# Tuning a minibinder against a bacterial NIPSNAP protein

Our target is a bacterial NIPSNAP domain-containing protein.

Target sequence: MSAEVKTLDELAVGRTVELKIYQVKDGRWSEFLRCWRAVAALRQAAGFCIDFAVADVPGRRFIWAVSTASDFTEENVKYLSGDDRRAANVISDFIERFEIPKVIEIPIAPKNDGRP

Starting binder: MKIKIDGVEIRIVGERRISKKLLKKLVKALKEIAEEHNFEMSDVVYFVKMPNGEIHALLPVNDGEEEYVIKIQLSEDLKEIVGYEVQLSRNF

Predicted starting complex, target first:
Amino acid sequence: MSAEVKTLDELAVGRTVELKIYQVKDGRWSEFLRCWRAVAALRQAAGFCIDFAVADVPGRRFIWAVSTASDFTEENVKYLSGDDRRAANVISDFIERFEIPKVIEIPIAPKNDGRP
Amino acid sequence: MKIKIDGVEIRIVGERRISKKLLKKLVKALKEIAEEHNFEMSDVVYFVKMPNGEIHALLPVNDGEEEYVIKIQLSEDLKEIVGYEVQLSRNF
């Protein structure tokens, strides 16, 4: 059976997340991260899961992903409409550009190394 | 549930007892706000209970440069529009 069929099946069962790719302004990592932690707290308070967050320091990129068990679009509109959310917009002062694609998580088989 | 009024598709989320009379008032108000701000309207309006207990009709919009949400506050009995505001909604 072809690898293409297995690959399509993996895409069909993968959960959808919203990926966020920020290009951080030169010399502004500290300010960006302080603001990002406030954004992350608001996301969690609104019921979103933060699936991961990573920094590519030499490339000045910050990449993170959020998801929800509910309808993402509906929960995101409610989140973006919150009064507390208004102050978090300041994070944009430290972002040069960004992309926000929706992506599908690819499951990875657990490692078999020393489990009891 | 989907309802179309004057070319605007309205999807009801969370609140199930929205009168047609209120929906017509909302469509009129949304068109006036969008025209005033030169917004492109989305096809969907969300009726949600906000964390502070207020009931809002939320419409995502944009002006080609930024994204916003029109927030229309409804009375508790869902019969009147109390007020509105437009909030910048950068997707962070």
């Amino acid at each position: 059976m072809s690898a293409e069929v297995k690959t399509l099946d993996e895409l069909a069962v993968g959960r959808t997340v919203e990926l966020k790719i920020y290009q951080v302004k030169d010399g502004r990592w500290s300010e960006f991260l302080r603001c990002w932690r406030a954004v992350a707290a608001l996301r969690q308070a609104a019921g979103f899961c933060i699936d991961f967050a990573v920094a590519d320091v030499p490339g000045r990129r910050f990449i993170w992903a959020v998801s929800t068990a509910s309808d993402f679009t509906e929960e995101n509109v409610k989140y973006l409409s919150g009064d507390d959310r208004r102050a978090a917009n300041v994070i944009s002062d430290f972002i040069e550009r960004f992309e926000i694609p929706k992506v599908i998580e690819i499951p990875i088989a657990p490692k078999n190394d020393g489990r009891p | 549930m989907k309802i179309k009024i004057d070319g605007v598709e309205i999807r009801i989320v969370g609140e199930r007892r929205i009168s047609k009379k209120l929906l017509k008032k909302l469509v009129k108000a949304l068109k006036e706000i969008a025209e005033e701000h030169n917004f492109e309207m989305s096809d969907v309006v969300y009726f949600v209970k906000m964390p502070n207990g207020e009931i809002h009709a939320l419409l995502p919009v944009n002006d080609g440069e930024e994204e916003y949400v029109i927030k229309i506050q409804l009375s508790e009995d869902l019969k009147e529009i109390v007020g509105y505001e437009v909030q910048l909604s950068r997707n962070f």

Every structure and binding effect here comes from computation rather than from measurement.

## The binder's C-terminal end and the region around target Ser81

We begin with three mutations together, Met50→Lys, Ser89→Val and Arg90→Lys, and the variant is predicted to bind better. Binder Met50 sits in a loop against target Ser81, and the lysine that replaces it forms a salt bridge with target Asp83. On the binder's sixth strand, Val89 meets target Leu80 as the serine does, but offers it a nonpolar surface. Binder Lys90 keeps a backbone hydrogen bond to target Arg85, and trades a hydrogen bond to target Ser92 for contact with target Asn89. We cannot divide the credit. All three mutations go into our template, the best design so far, on which each new variant is built.

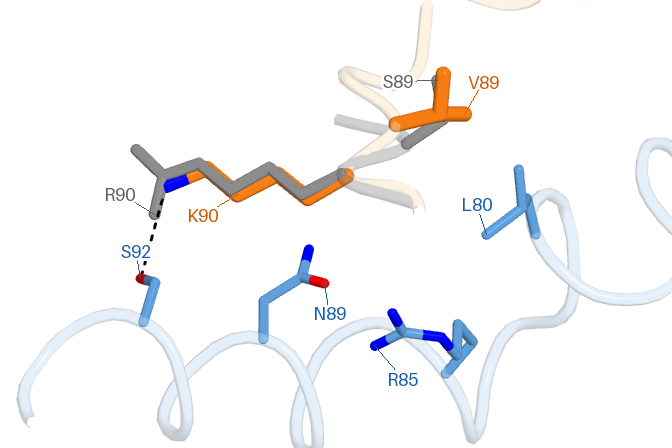
Arg90→Lys and Ser89→Val beside target Leu80, Arg85, Asn89 and Ser92, with old side chains in gray, new ones in orange and target residues in blue. Here and below, any dashes link polar atoms that lie close in one sampled model; the description keeps to bonds found in a majority of the models.

Next we pair Lys71→Leu with Phe92→Tyr, and predicted affinity falls sharply. In the template, Lys71 on the fifth strand bonds to the backbone of target Ser81 and pairs with target Asp83, while the binder's terminal Phe92 nestles among target Tyr22, Ile91, Ser92, Ile95 and Phe98. Leucine cannot make the lysine's polar contacts, and tyrosine brings a hydroxyl to a largely nonpolar pocket. Either could be costly, but the variant cannot be placed reliably on the target, so this remains conjecture. We keep the template.

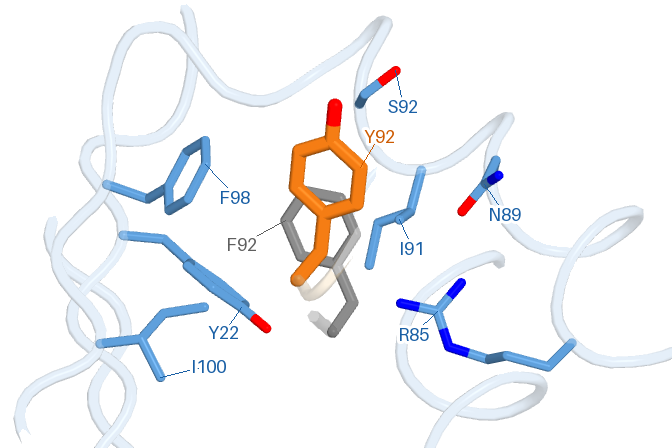
Phe92→Tyr, with target residues including Tyr22, Ile91, Ser92 and Phe98.

## The binder's loops and the edge near target Phe98

Now take Asn52→Glu, which is predicted to strengthen binding. Neither side chain at this loop position makes lasting contact with the target, yet the whole binder shifts. Binder Val13 gains target Lys78, binder Tyr46 moves from target Glu74 to Thr73, and binder Lys50 bonds to the backbone of target Ser81. Meanwhile, binder Val48 and Pro60 lose contacts along the same helix. The effect seems indirect, with no local explanation. Glu52 joins the template.

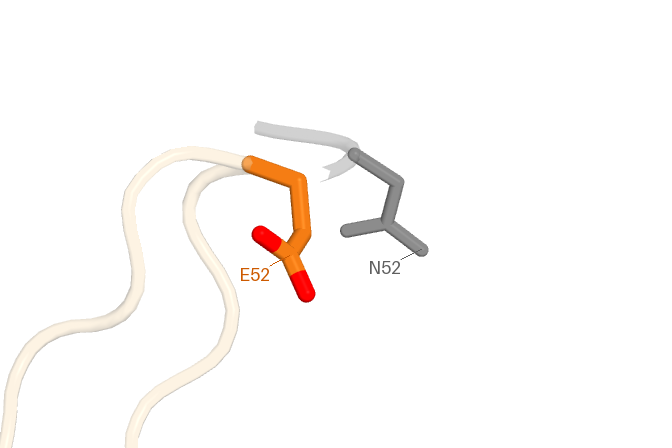
Asn52→Glu, with the old binder laid onto the new pose and no target residue near enough to draw.

With Glu65→Phe, on the fifth strand, the binder is predicted to bind far worse. The glutamate rests against target Phe98, so you might expect an aromatic ring to find a partner there, but it settles on nothing. The pose moves, and the contacts that binder Val13, Tyr46 and Lys50 have just gained disappear. Perhaps the ring does not fit the template's orientation, and we leave it behind.

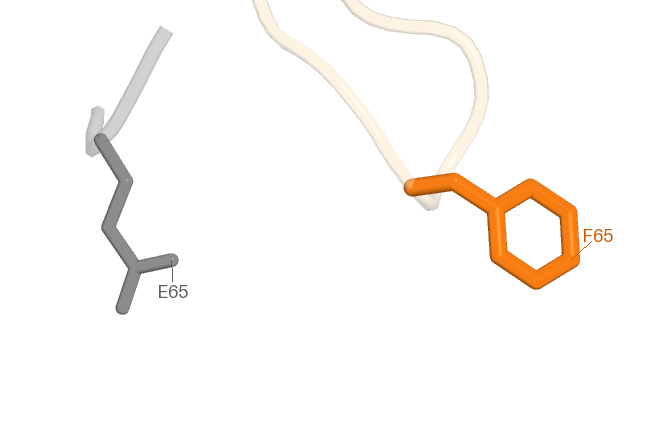
Glu65→Phe, with the old binder superimposed on the new pose and no target residue within drawing range.

In another binder loop, Gly14→Trp is predicted to be neutral. Even this very large side chain, like the glycine, has no persistent partner on the target. The pose shifts again: binder Val13 loses target Glu74 and Lys78, while binder Tyr46, Val48 and Leu58 pick up contacts with that pair. Gains and losses may simply cancel, and the template stays.

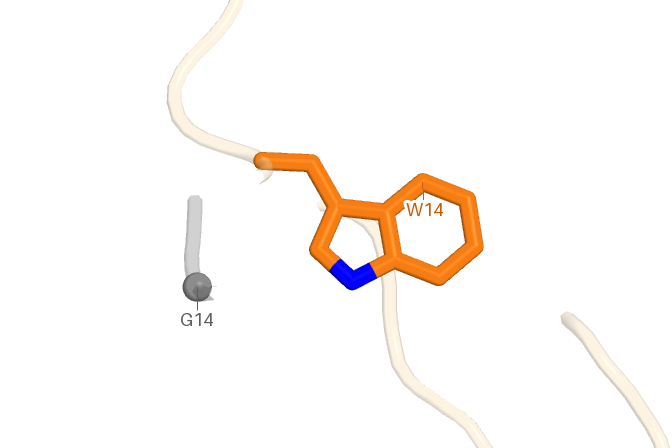
Gly14→Trp, with the old binder overlaid on the new pose and no target residue close enough to show.

When we combine Gly53→Lys with Glu65→Arg, predicted affinity rises. Binder position 53, in a loop, has no consistent target contact before or after. Binder Arg65 lies against target Phe98, as the glutamate does, and elsewhere binder Leu58 gains target Ser81. Both mutations make the binder more positive, but the contacts give no clear reason for the improvement. We carry both forward.

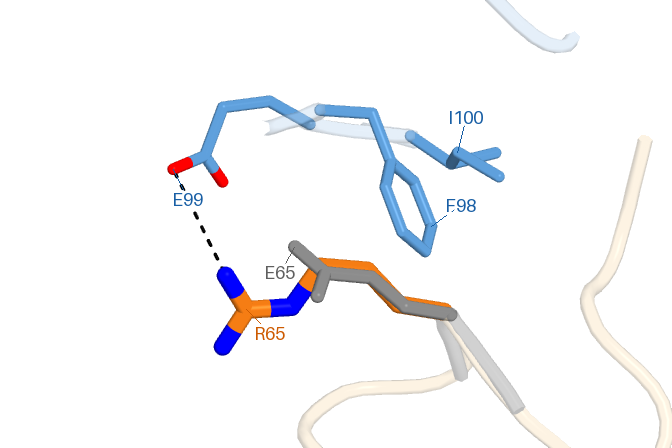
Glu65→Arg beside target Phe98, Glu99 and Ile100.

The reversal Arg65→Glu leaves predicted affinity about where it is. The restored glutamate lies along target Phe98, Glu99 and Ile100 and bonds to the backbone of that isoleucine, while binder Leu58 loses target Ser81. Notice what this tells us. Since the arginine is dispensable, the preceding gain probably owes more to binder Lys53, although it has no stable contact of its own. The template keeps Arg65.

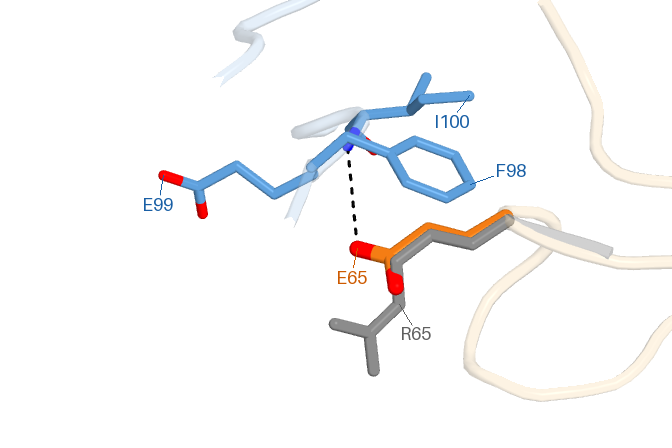
Arg65→Glu alongside target Phe98, Glu99 and Ile100.

## The binder's sheet, facing target Val77, Leu80 and Phe98

On the third and fourth strands, Val48→Ile together with Leu58→Val is predicted to weaken binding. Binder Val48 only grazes the target helix, and the larger isoleucine makes fuller contact, with target Val77 and Lys78. But binder Leu58 spans target Val77, Leu80 and Ser81, and the shorter valine reaches only Val77. Binder His56 also loses a hydrogen bond to target Ser81. The lost reach at position 58 is a plausible cause, though the pair does not isolate it. We adopt neither.

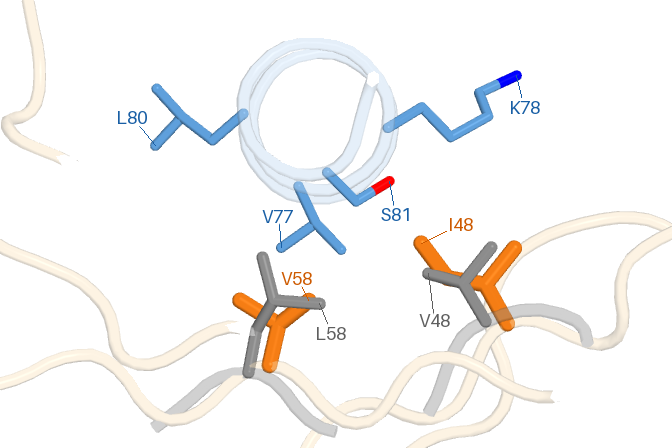
Leu58→Val and Val48→Ile facing target Val77, Lys78, Leu80 and Ser81.

Glu67→Pro, on the fifth strand, makes little difference to predicted binding. That may surprise you, since proline removes a backbone hydrogen bond donor and often disturbs strands. The glutamate leans on target Leu80, which the proline hardly reaches. However, binder Asn91 now touches that leucine and binder Glu66 settles against target Phe98, which may compensate. The template is unchanged.

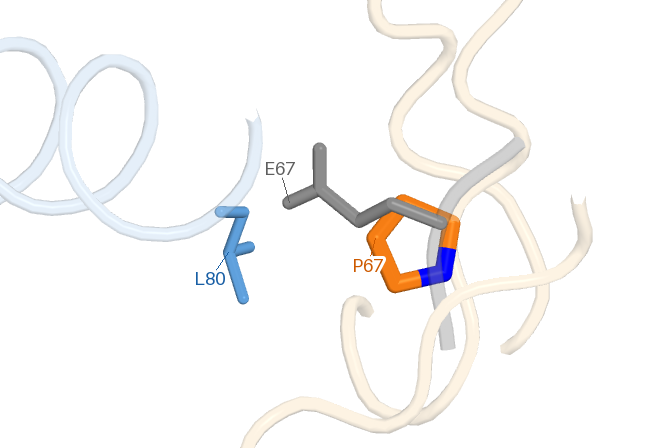
Glu67→Pro near target Leu80.

Next door, Glu66→Asp is predicted to be deleterious. The charge is the same, the side chain is one carbon shorter, and both versions merely brush target Phe98. The visible loss is elsewhere, in the hydrogen bond from binder Lys90 to target Ser92. The local contacts do not explain this result, and we retain Glu66.

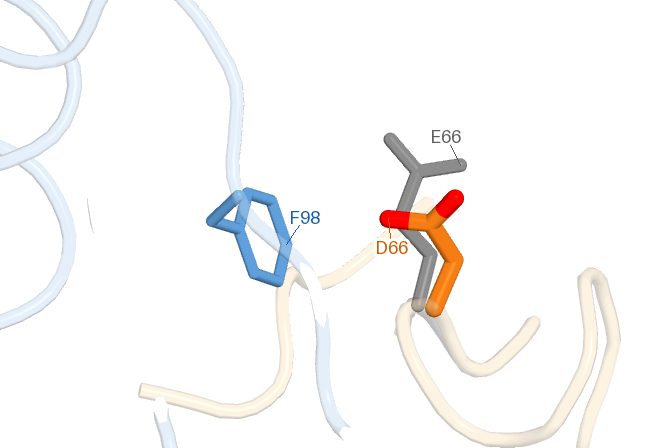
Glu66→Asp near target Phe98.

With Glu67→Leu, predicted affinity falls. Locally the leucine looks attractive, since it touches target Val77 and Ser81 as well as Leu80, the glutamate's partner. But look at the neighbours. Although binder Tyr46 and Pro60 gain contacts, binder Leu58 loses target Leu80, binder Val13 loses target Val77, and binder His56 loses a hydrogen bond to target Ser81. The new side chain may be competing for a surface that is already well covered, and we set it aside.

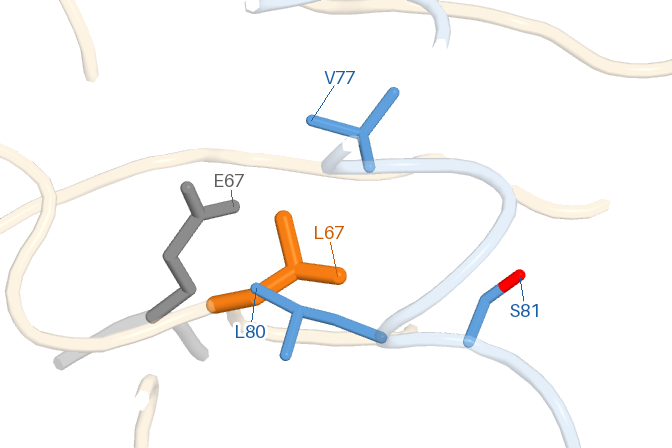
Glu67→Leu facing target Val77, Leu80 and Ser81.

## The pocket around target Tyr22 and its rim

At the binder's C-terminal end, the variant with Lys90→Leu and Phe92→Leu is predicted to bind worse. Binder Leu90 keeps the backbone bond to target Arg85 but gives up the lysine's hydrogen bond to target Ser92 and its contact with target Phe98. Binder Leu92 touches the same pocket residues as the phenylalanine, but its backbone bonds to target Arg85 in place of Arg43 and Tyr79. A leucine may fill the pocket less completely than a flat ring does, although either mutation could be responsible. Neither is kept.

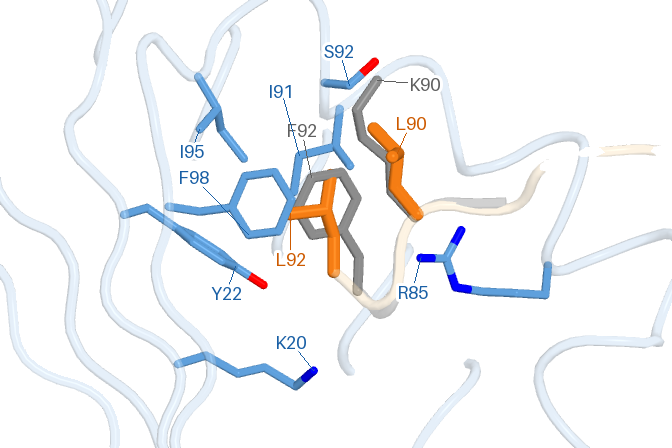
Phe92→Leu and Lys90→Leu among target residues including Tyr22, Arg85, Ile91, Ser92, Ile95 and Phe98.

At the rim, Arg65→Val is predicted to be neutral. Valine retains the arginine's contact with target Phe98 and adds target Glu99 and Ile100, while binder Lys90 lets go of target Ser92 and Phe98. On this template, then, positive, negative and small nonpolar side chains serve about equally at position 65. We stay with arginine.

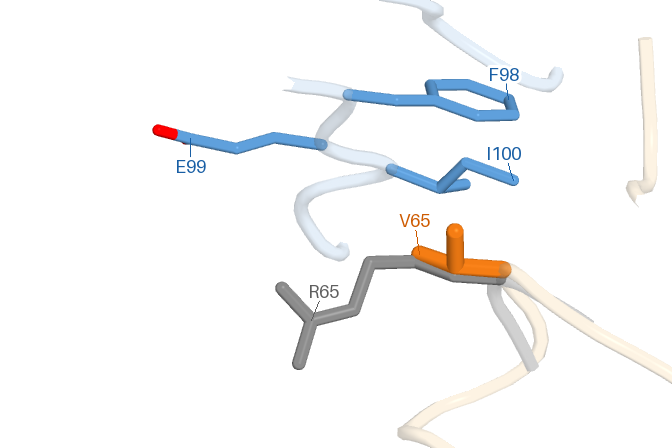
Arg65→Val next to target Phe98, Glu99 and Ile100.

## The target helix from Thr73 to Ser81 and its surroundings

Now we make Tyr46→Val, Arg65→Tyr and Glu66→Arg together, which is predicted to weaken binding greatly. Binder Tyr46 reaches from the third strand to target Thr73 and Val77, and valine holds on to neither. Binder Tyr65 still meets target Phe98, whereas Arg66 loses the glutamate's faint contact with it. Uncovering the helix is a tempting explanation, but we have also seen an aromatic residue at 65 and a substitution at 66 each do harm alone. All three remain suspects, and the template stands.

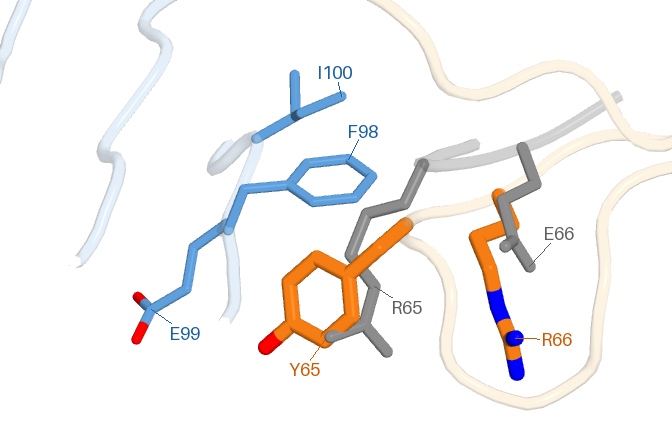
Arg65→Tyr and Glu66→Arg, with target Phe98, Glu99 and Ile100.

Another triple, Tyr46→Arg, Val89→Ile and Lys90→Ser, is predicted to bind worse. Binder Arg46 still reaches target Val77 but misses Thr73, and binder Ile89 stays on target Leu80. Binder Ser90 preserves the contacts with target Arg85 and Phe98 but lacks the hydrogen bond to target Ser92. In addition, binder Lys71 comes close to the like charge of target Arg86. Several small costs may be adding up, so we take none of these forward.

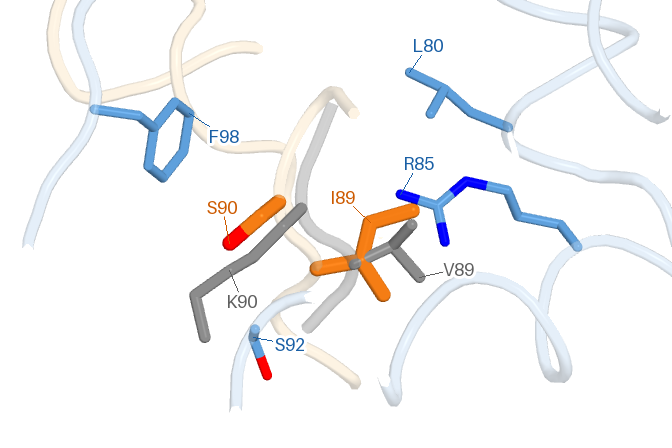
Lys90→Ser and Val89→Ile beside target Leu80, Arg85, Ser92 and Phe98.

On the fifth strand again, Glu67→Tyr is predicted to be beneficial. Tyrosine lies against target Leu80 just as the glutamate does, and no other contact changes. Presumably a broad ring suits that nonpolar side chain better than an acid does. Nonpolar character alone cannot be the reason, given what proline and leucine do here. Proline scarcely reaches target Leu80, leucine rearranges the neighbouring contacts, and tyrosine covers it while leaving them intact. Tyr67 enters the template.

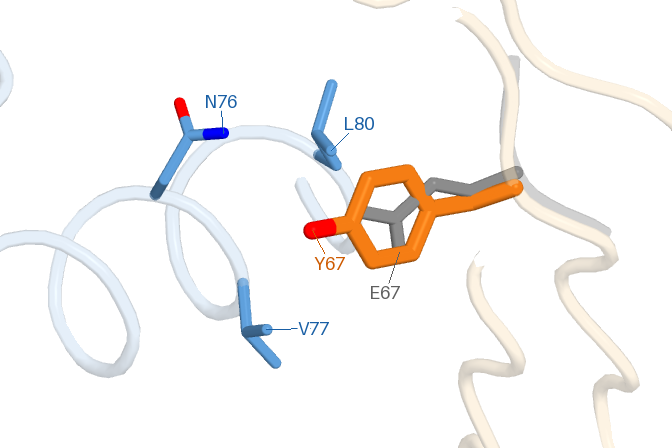
Glu67→Tyr facing target Asn76, Val77 and Leu80.

With Leu58→Ile alone, predicted affinity falls. The isomer keeps target Val77 and Ser81 but loses Leu80, and new salt bridges from binder Arg11 to target Asp71 and Glu74 do not rescue it. Recall that valine at this position also misses target Leu80. Both substitutes branch close to the backbone, which suggests that leucine's more distant branch fits this helix better. We keep the leucine.

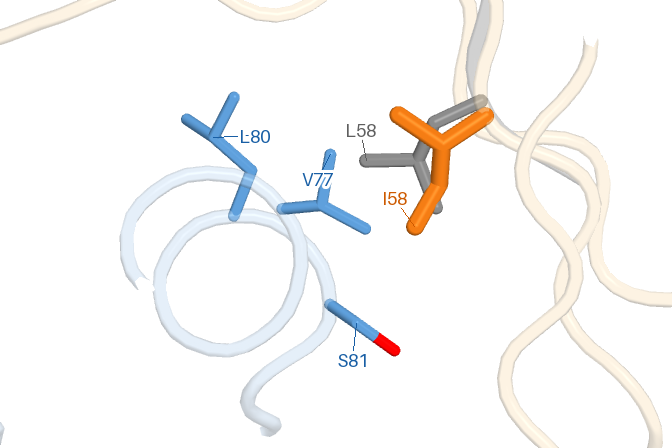
Leu58→Ile against target Val77, Leu80 and Ser81.

We try Arg65→Val again, now with binder Tyr67 present, and predicted binding holds about level. Here the arginine touches target Phe98 and Ile100, and valine adds target Glu99. Binder Arg11 and Lys71 gain salt bridges, while binder Lys90 loses target Phe98. Once more, extra salt bridges bring no clear predicted gain, and the template remains as it is.

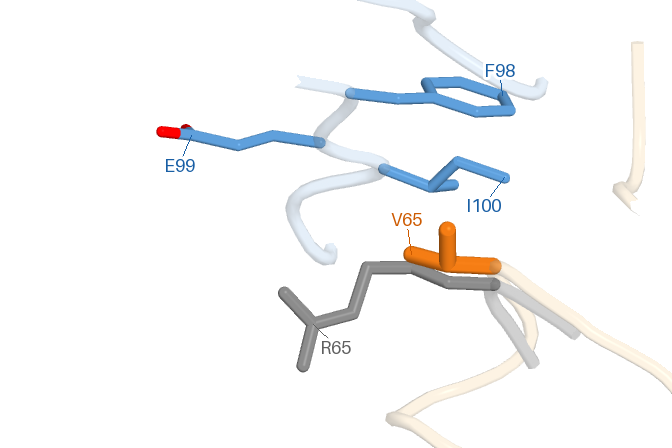
Arg65→Val, shown with target Phe98, Glu99 and Ile100.

On the fourth strand, His56→Lys is predicted to bind about as well as the template. Histidine hydrogen bonds to the backbone and side chain of target Ser81. Lysine keeps the backbone bond, gives up the side-chain bond while still touching the serine, and forms a salt bridge with target Asp83. This looks like an even exchange of polar contacts, and the histidine stays.

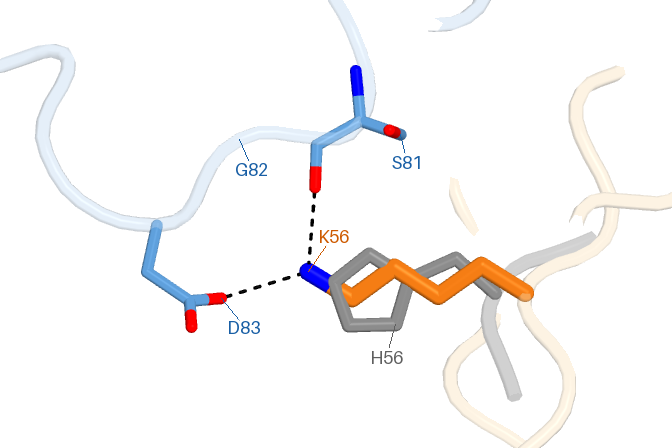
His56→Lys beside target Ser81, Gly82 and Asp83.

## The whole interface

Our best design overall is the template carrying Met50→Lys, Asn52→Glu, Gly53→Lys, Glu65→Arg, Glu67→Tyr, Ser89→Val and Arg90→Lys. It is predicted to bind far better than the starting binder, and its interface is modelled with confidence.

Final binder: MKIKIDGVEIRIVGERRISKKLLKKLVKALKEIAEEHNFEMSDVVYFVKKPEKEIHALLPVNDGREYYVIKIQLSEDLKEIVGYEVQLVKNF

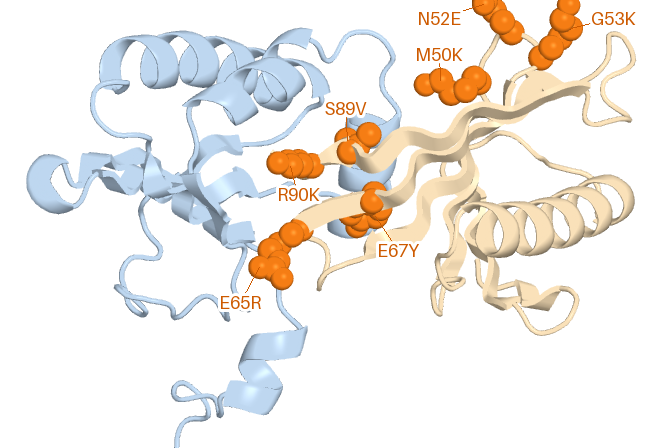
The whole final complex, with the target in pale blue, the binder in pale orange and side chains that differ from the start as orange spheres.

So what does this target want? Along its helix from Thr73 to Ser81, the predictions favor nonpolar and aromatic side chains of the proper shape: binder Val13, Tyr46, Leu58 and Tyr67. Single mutations support the leucine and Tyr67 directly, and both lie on target Leu80. At the helix end, the predictions favor hydrogen bond donors for target Ser81, namely binder Lys50 and either histidine or lysine at 56.

At the binder's C-terminal end, they favor keeping Phe92 in the pocket lined by target Tyr22, Ile91, Ile95 and Phe98, with binder Lys90 bonding to target Ser92, though both positions are only ever mutated in combinations. Between them, binder Asn91, which is never mutated, supplies hydrogen bonds to target Glu18, Arg43 and Asn76. Binder position 65 accepts arginine, glutamate or valine, while Glu52, Glu66 and probably Lys53 are favored for reasons that direct contacts do not reveal.

The predictions argue against phenylalanine at binder position 65, aspartate at 66, leucine at 67 and side chains that branch near the backbone at 58. Less certainly, they discourage replacing binder Tyr46, Lys71 or Phe92. They also caution against adding a contact at the expense of those that already cover the target helix.